Client: The target is a nucleotidyltransferase family protein from Bacteroidota, with this sequence: MIPQQAAIQHYFGSQPVQKAYLFGSQARGEATTDSDIDILVELEPMVSLFDFVRMKLQLEDLLHLSVDLVSANGLSPHVKPYIDQDKMLIYEKTAN

The starting design is an 85-residue minibinder: SKKELEKEEVKEGLELAIKMVERAFKDGKSEDLDLVKELFKELFKYVSPEVLKEYIEYMFEKYGVDEEAKQLFKKILEEVLEELQ

Here is the predicted structure of the unmutated complex.
Amino acid sequence: MIPQQAAIQHYFGSQPVQKAYLFGSQARGEATTDSDIDILVELEPMVSLFDFVRMKLQLEDLLHLSVDLVSANGLSPHVKPYIDQDKMLIYEKTAN
Amino acid sequence: SKKELEKEEVKEGLELAIKMVERAFKDGKSEDLDLVKELFKELFKYVSPEVLKEYIEYMFEKYGVDEEAKQLFKKILEEVLEELQ
């Protein structure tokens, strides 16, 4: 569990996100101090571009690192296998 | 009240775009600039390019935007306008 995972989970709990995954260098354990945090999100329906960009910026403020936020819905079929290979679930919305 | 909601959305969208450009300039990440282009395309659904340019100049003064970031912002705006032609 990465040190900031609880903060990320708490943040996503207030957002229109169904699932979130860490991928890239953070998920592979290859991150350095200045490494970006790569996050794949499965969004609720009707999330606007404004909502998406707001989440990216708020995550960057929270984590003090650059966040590469990627939506699963818009993911290229050429890129998807590489993300799926590395991804690690870090948030899942609680079913009620 | 619909007119007020549209005005508030434009302000938020511009604030998001300004923050994105400033961070992309600081970070050097070109993929963030693609998001700025998408924000401009979304904003054009609410306002004309002429009105948007007026809001942009107001927001630049309000937030004290760095001259280099202003120029990058304006460059991206013109690129989007060319793409929409």
């Amino acid at each position: 569990m990465i040190p900031q995972q609880a903060a990320i989970q708490h943040y996503f709990g207030s957002q229109p996100v169904q699932k979130a995954y860490l991928f890239g260098s953070q998920a592979r354990g290859e991150a350095t101090t200045d490494s970006d945090i790569d996050i794949l999100v499965e969004l609720e329906p009707m999330v606007s571009l404004f909502d998406f960009v707001r989440m990216k910026l708020q995550l960057e403020d929270l984590l003090h690192l650059s966040v590469d936020l990627v939506s699963a819905n818009g993911l290229s079929p050429h890129v998807k296998p590489y993300i799926d290979q590395d991804k690690m679930l870090i948030y899942e919305k609680t079913a009620n | 009240s619909k007119k007020e909601l549209e005005k508030e959305e434009v302000k938020e969208g511009l604030e998001l775009a300004i923050k994105m450009v400033e961070r992309a300039f600081k970070d050097g990440k070109s993929e963030d600039l693609d998001l700025v282009k998408e924000l401009f395309k979304e904003l054009f659904k609410y306002v004309s390019p002429e009105v948007l340019k007026e809001y942009i100049e107001y927001m630049f003064e309000k937030y004290g935007v760095d001259e280099e970031a202003k120029q990058l912002f304006k460059k991206i705006l013109e690129e989007v306008l060319e793409e929409l032609q």

What site does it face?

Consultant: A mostly helical patch, where the target's hydrophobic L49, F50, V53 and L57 lie among charged R54, K56, E60 and D61. The target also offers D36 and S66 on loops and D68 on a strand. The binder meets this surface with its first two helices and the loop between them. All structures and binding effects here are predictions, and experiments might show otherwise.

Client: Each round builds on the best design so far, the parent. What do E12Q, L16R and L43F do?

Consultant: The variant is expected to be a much weaker binder. In the parent, E12 on helix 1 forms a salt bridge with target R54, while L16 lies against target F50, V53 and R54. L43 on helix 2 also meets that phenylalanine. Arginine at 16 may bring unwelcome positive charge near R54, but no reliable bound structure emerges to confirm it.

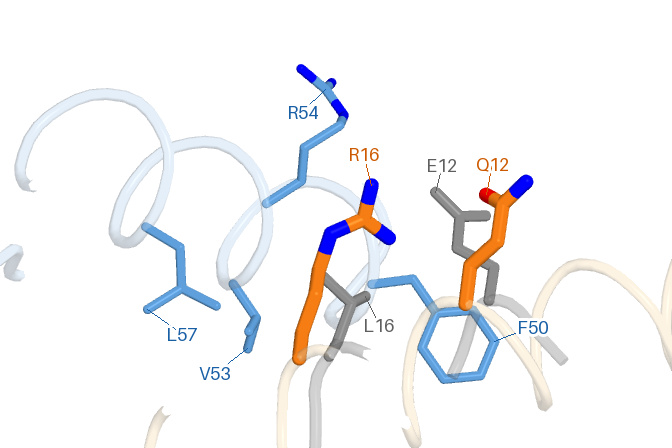
L16R and E12Q near target F50, V53, R54 and L57, with old side chains gray, new ones orange and target residues blue. Here and below, any dashes link polar atoms that lie close in one sampled model; only those that persist from model to model count as bonds in the text.

Client: What about E12S with R23W?

Consultant: Much weaker binding is expected, and the placement is uncertain. The binder's R23, on helix 1, forms salt bridges with target E60 and D61, rests against L57 and hydrogen-bonds to its backbone. Tryptophan cannot supply that charge, a plausible cost, although the bridge to target R54 goes too.

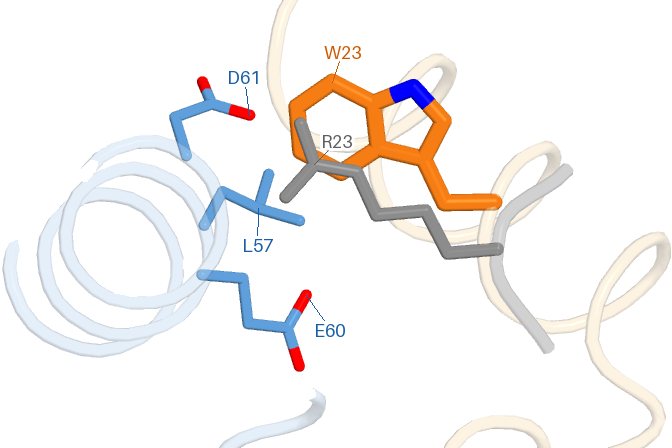
R23W laid onto the parent's pose, beside target L57, E60 and D61.

Client: And E9N, R23Y, E42F and Y46M?

Consultant: This is also expected to be a far weaker binder, with no dependable structure. Tyrosine removes the positive charge at binder position 23. The other substitutions all surround target F50, which the parent's E42 and Y46 contact from helix 2 and E9 grazes from helix 1. Either region could be responsible.

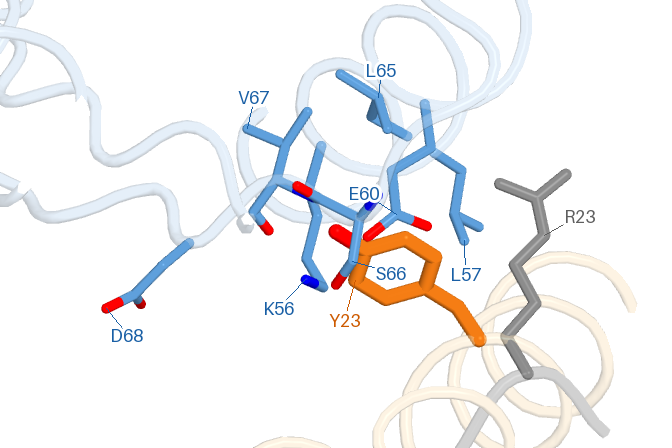
R23Y overlaid on the parent's pose, with target residues including K56, L57 and E60.

Client: How do G13A, L16I, L43F and Y46E fare?

Consultant: They give what is expected to be a much weaker binder. All four positions meet target F50 in the parent, G13 only faintly. Extra bulk, different branching and a new charge might spoil the fit around that ring, but the new contacts cannot be established.

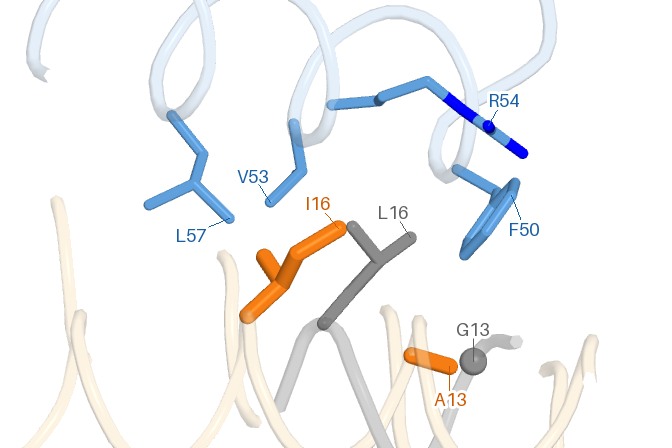
L16I and G13A beside target F50, V53, R54 and L57.

Client: What follows from E9A, R23H, L35A and Y46W?

Consultant: A large drop in predicted binding, without a trustworthy placement. Histidine is shorter than arginine and mostly neutral, so it probably pairs poorly with target E60 and D61. Alanine also trims the binder's L35, on helix 2, which brushes target L49, F52 and K56.

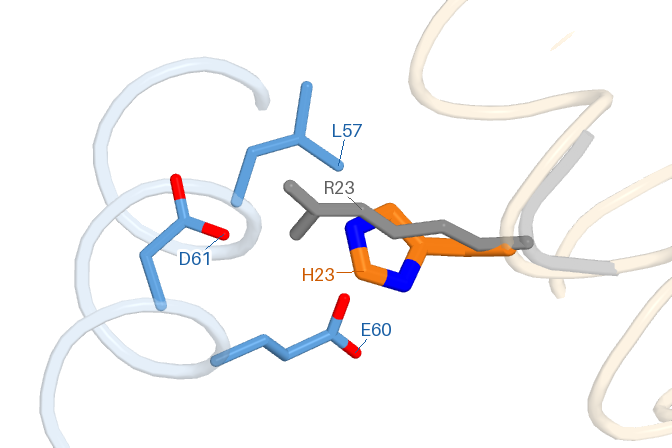
R23H superimposed on the parent's pose, near target L57, E60 and D61.

Client: Suppose the substitutions are E9A, E12M and R23K.

Consultant: Expect a far weaker binder, its position unresolved. Lysine keeps the charge at binder position 23 but lacks arginine's broad hydrogen-bonding group. Charge alone may therefore be insufficient beside target E60 and D61, though the accompanying substitutions cloud that inference.

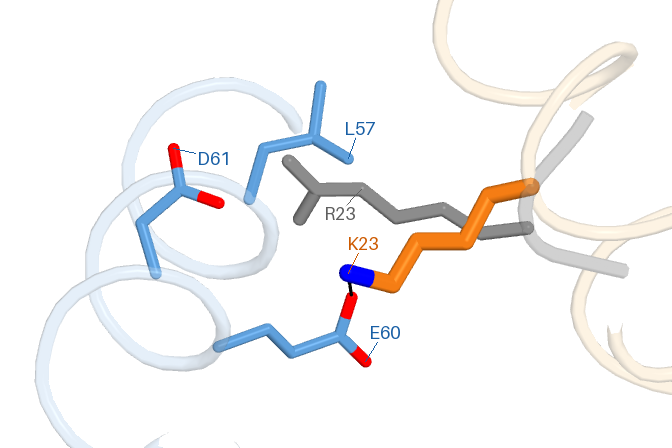
R23K with target L57, E60 and D61.

Client: What of G13W, R23I, D27L and L35M?

Consultant: Predicted binding is much weaker, and no clear arrangement emerges. Isoleucine cannot make the arginine's salt bridges, and tryptophan may crowd target F50 where glycine only skims it. The parent's D27 has no lasting target contact and L35 only marginal ones, so their roles are unclear.

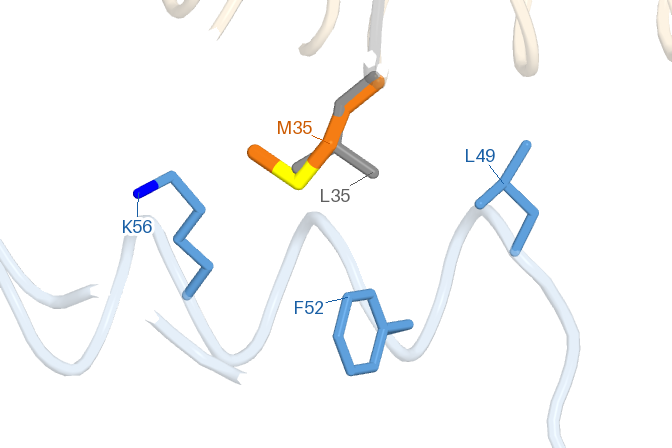
L35M laid onto the parent's pose, near target L49, F52 and K56.

Client: And E9I, M20F, D27N and E42D?

Consultant: That combination is expected to be a much weaker binder, so the starting design remains the parent. Its M20, on helix 1, nestles against target V53, K56 and L57. A rigid ring may fit poorly there, and aspartate shortens binder position 42's reach toward target F50. Without a reliable structure, both ideas are tentative.

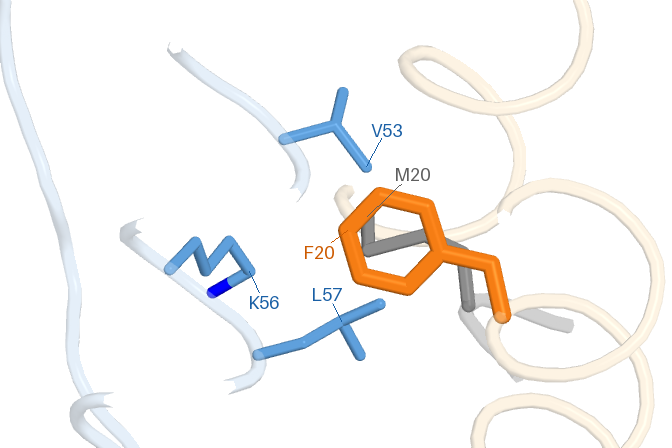
M20F beside target V53, K56 and L57.

Client: What happens with M20L and E31K?

Consultant: The pair is expected to make a stronger binder, which becomes the parent. On helix 2, E31 sits near the similarly negative target D68, whereas lysine forms a salt bridge with it. Leucine at 20 keeps target V53 and K56 but loses L57. Elsewhere, binder E9 settles against target F50, and binder K29 loses its hydrogen bond to target S66. Turning repulsion into attraction plausibly helps, but neither substitution appears alone.

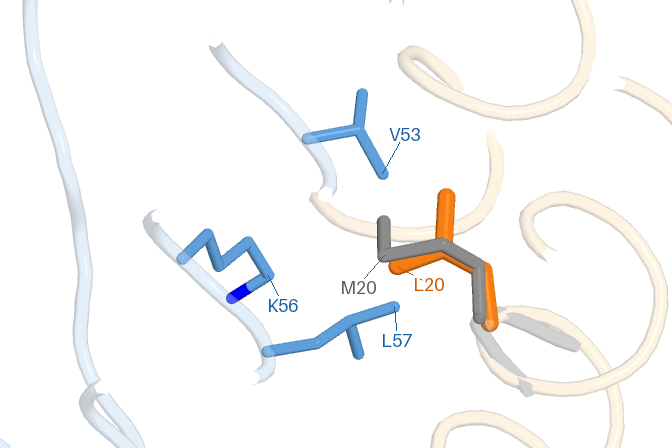
M20L beside target V53, K56 and L57.

Client: From that parent, what do E12R, K31E and L39F give?

Consultant: A binder expected to be far weaker. Arginine at 12 faces target R54 with a like charge, and reverting position 31 removes the bridge to target D68. Phenylalanine at 39, on helix 2, meets target L49, F50 and V53 as leucine does. Around it, binder E9 and L16 lose target F50, while binder L35 gains target V53 and E42 gains L49. Both charge and shifted packing may contribute.

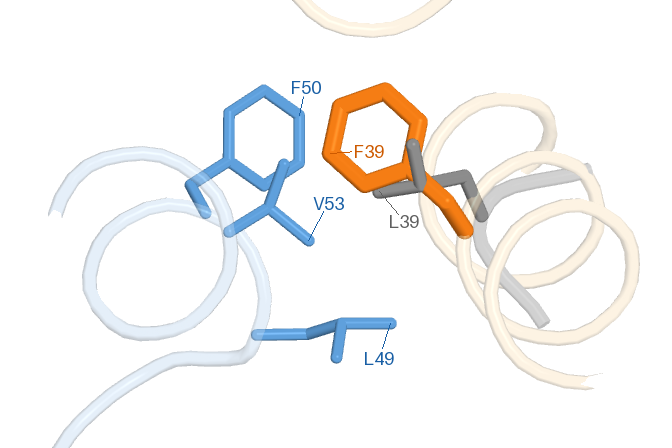
L39F with target L49, F50 and V53.

Client: How about R23W, K29R, L39T and E42K?

Consultant: Much weaker binding is predicted, with no credible placement. The binder gives up R23's salt bridges, and small, polar threonine probably covers target L49, F50 and V53 less well than leucine. The effects at loop residue K29, which bridges to target D36, and at binder E42 cannot be separated out.

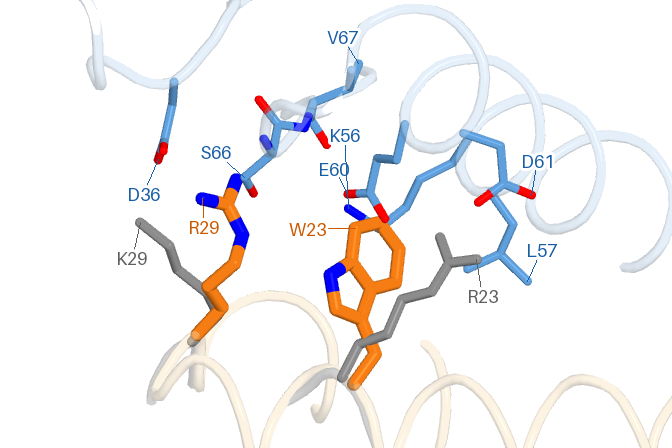
R23W and K29R overlaid on the parent's pose, with target residues including D36, E60, D61 and S66.

Client: And R23H, L35I, E38D and L39Q?

Consultant: This too is expected to be a far weaker binder, of uncertain orientation. Besides losing the arginine, it offers polar glutamine to the target's hydrophobic patch, and either could hurt. It also reshapes binder L35, which now leans on target K56, and shortens E38, which hardly reaches target L49.

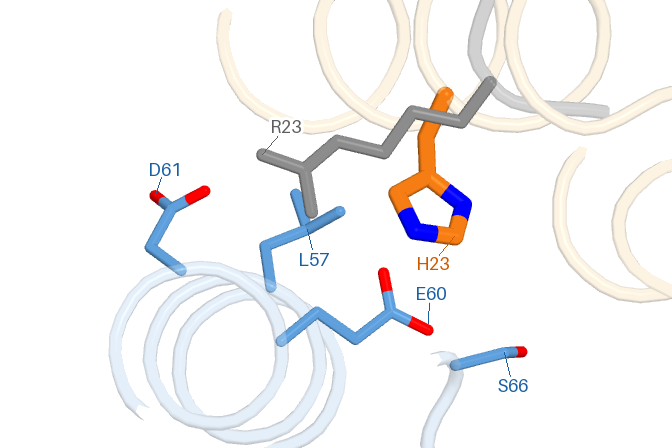
R23H laid onto the parent's pose, near target L57, E60, D61 and S66.

Client: What comes of L16N, D32E and E38L?

Consultant: Expected binding is about unchanged, and the parent stays. Asparagine at 16 keeps target V53 and trades F50 and R54 for L57. Glutamate at 32, on helix 2, keeps the bridge to target K56 and adds packing there, but remains near negative E60. Binder position 38 still only grazes target L49, and R23 loses its backbone hydrogen bond. Gains and losses may cancel.

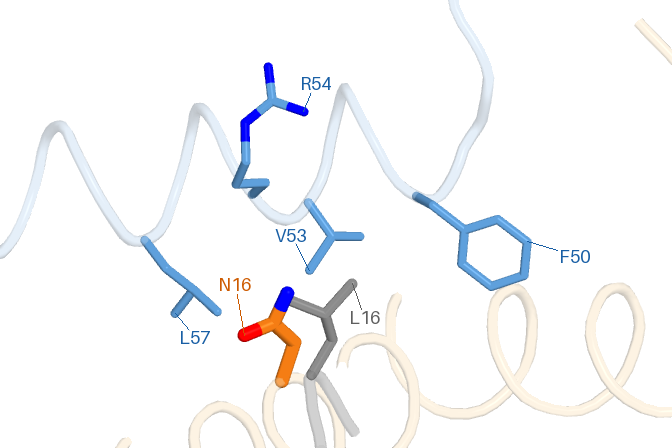
L16N near target F50, V53, R54 and L57.

Client: What about E9I, L16Q and K29R?

Consultant: A stronger binder is expected, and all three carry forward. Glutamine at 16 exchanges leucine's packing against target F50 and R54 for a hydrogen bond to the F50 backbone, while lying along V53 and L57. Isoleucine at 9 maintains contact with F50 using a hydrophobic side chain. Arginine at 29 keeps the bridge to target D36 and both touches and hydrogen-bonds to S66, despite approaching positive K56. Binder Y46 regains target F50, while R23's backbone hydrogen bond drops out. The new hydrogen bonds may help, but credit belongs to the set.

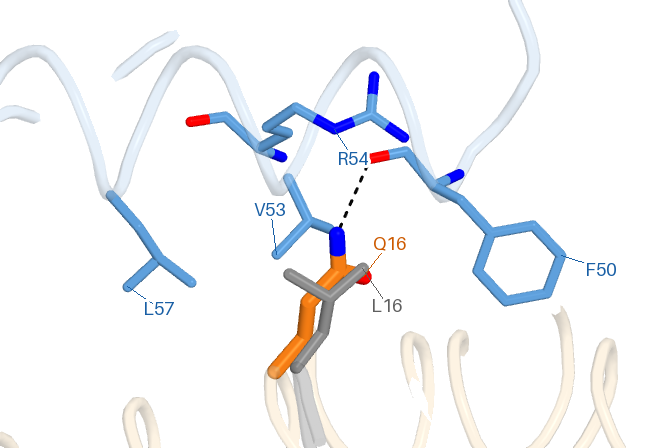
L16Q near target F50, V53, R54 and L57.

Client: How do E12M, L35F and Y46M compare?

Consultant: They are expected to leave a much weaker binder. Methionine at 12 swaps the bridge to target R54 for contact with F50, and phenylalanine at 35 adds target F52 to V53 and K56. However, binder positions 46 and 42 both lose F50. The added hydrophobic contacts apparently fail to offset the disturbance.

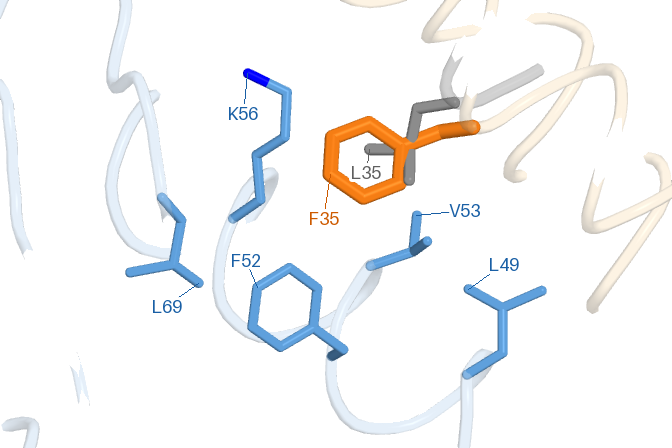
L35F among target L49, F52, V53, K56 and L69.

Client: And K11E, E12G, K41R and K75R?

Consultant: This variant is expected to be a stronger binder and takes over as parent. Glycine at 12 gives up the salt bridge to target R54, so that bridge appears dispensable. Binder positions 11, 41 and 75, on helices 1, 2 and 4, have no persistent target contact before or after. Binder R23 recovers its hydrogen bond to the target L57 backbone, but otherwise the contacts do not explain the gain.

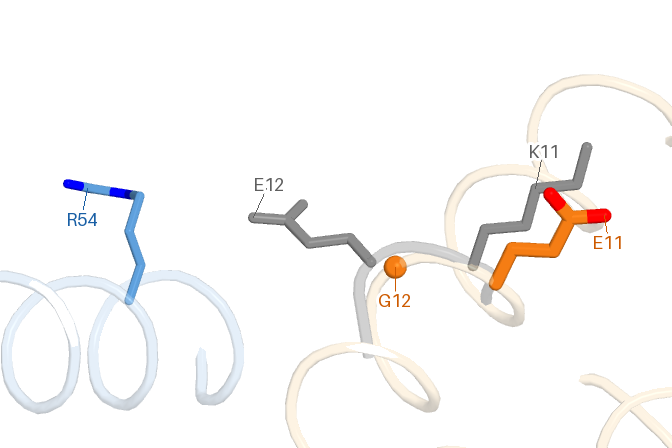
E12G and K11E with target R54.

Client: What do I9V, Q16L, R29K and K31L do?

Consultant: The result is expected to be a weaker binder, so the parent stands. Valine still meets target F50, and leucine at 16 returns to target F50, V53 and R54 without the hydrogen bond. Lysine at 29 loses target D36 and only brushes E60, L65 and S66, while leucine at 31 loses target D68. Those missing polar interactions are a likely cause.

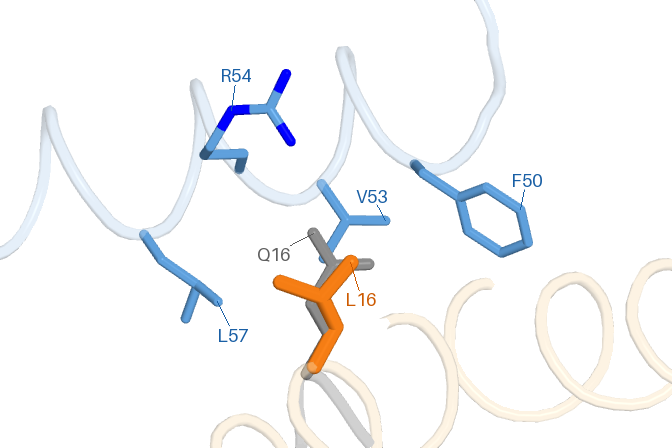
Q16L beside target F50, V53, R54 and L57.

Client: How about Q16M, K19M, R23N and D32Y?

Consultant: Far weaker binding is expected, with no settled structure. The substitutions remove the side chains that hydrogen-bond to the target F50 backbone and bridge to K56, E60 and D61. They also alter binder K19, which rests on target L57 from helix 1. Losing so much polar pairing probably matters.

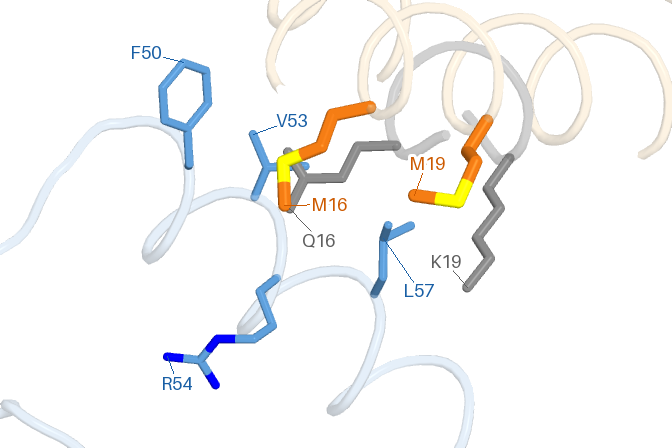
Q16M and K19M near target F50, V53, R54 and L57.

Client: Which design is best overall?

Consultant: The one from round 16, carrying E9I, K11E, E12G, L16Q, M20L, K29R, E31K, K41R and K75R. It is expected to be a far stronger binder than the start, and its interface is predicted with confidence. Its sequence is: SKKELEKEIVEGGLEQAIKLVERAFKDGRSKDLDLVKELFRELFKYVSPEVLKEYIEYMFEKYGVDEEAKQLFKRILEEVLEELQ

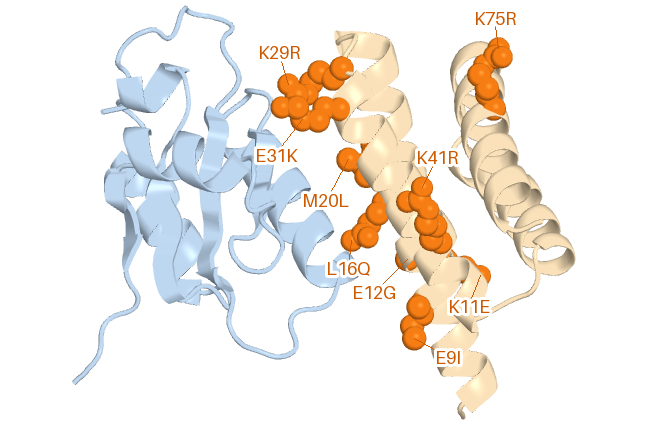
The whole final complex, with the target pale blue, the binder pale orange and side chains that differ from the start as orange spheres.

Client: So what does this target want from a binder?

Consultant: The predictions favor a hydrophobic center of moderately sized side chains. Binder I9, L39 and L43, helped by E42, cover the target's F50 region, while binder L20 and L35 meet target V53 and K56. Binder K19 and, in this design, L20 reach target L57. Glutamine suits position 16, apparently because it can both pack and hydrogen-bond to the target backbone.

Around that center, they favor complementary charges: binder R23 with target E60 and D61, R29 with target D36, K31 with target D68, and D32 with target K56. Every variant replacing R23 loses a reliable placement, even with lysine, although each carries other substitutions too.

They disfavor aromatic rings at binder positions 20, 35, 39 and 43, polar residues at 39, arginine facing target R54, and removing the positive charge at 31. These warnings come from combined substitutions, so each remains an inference about the individual position.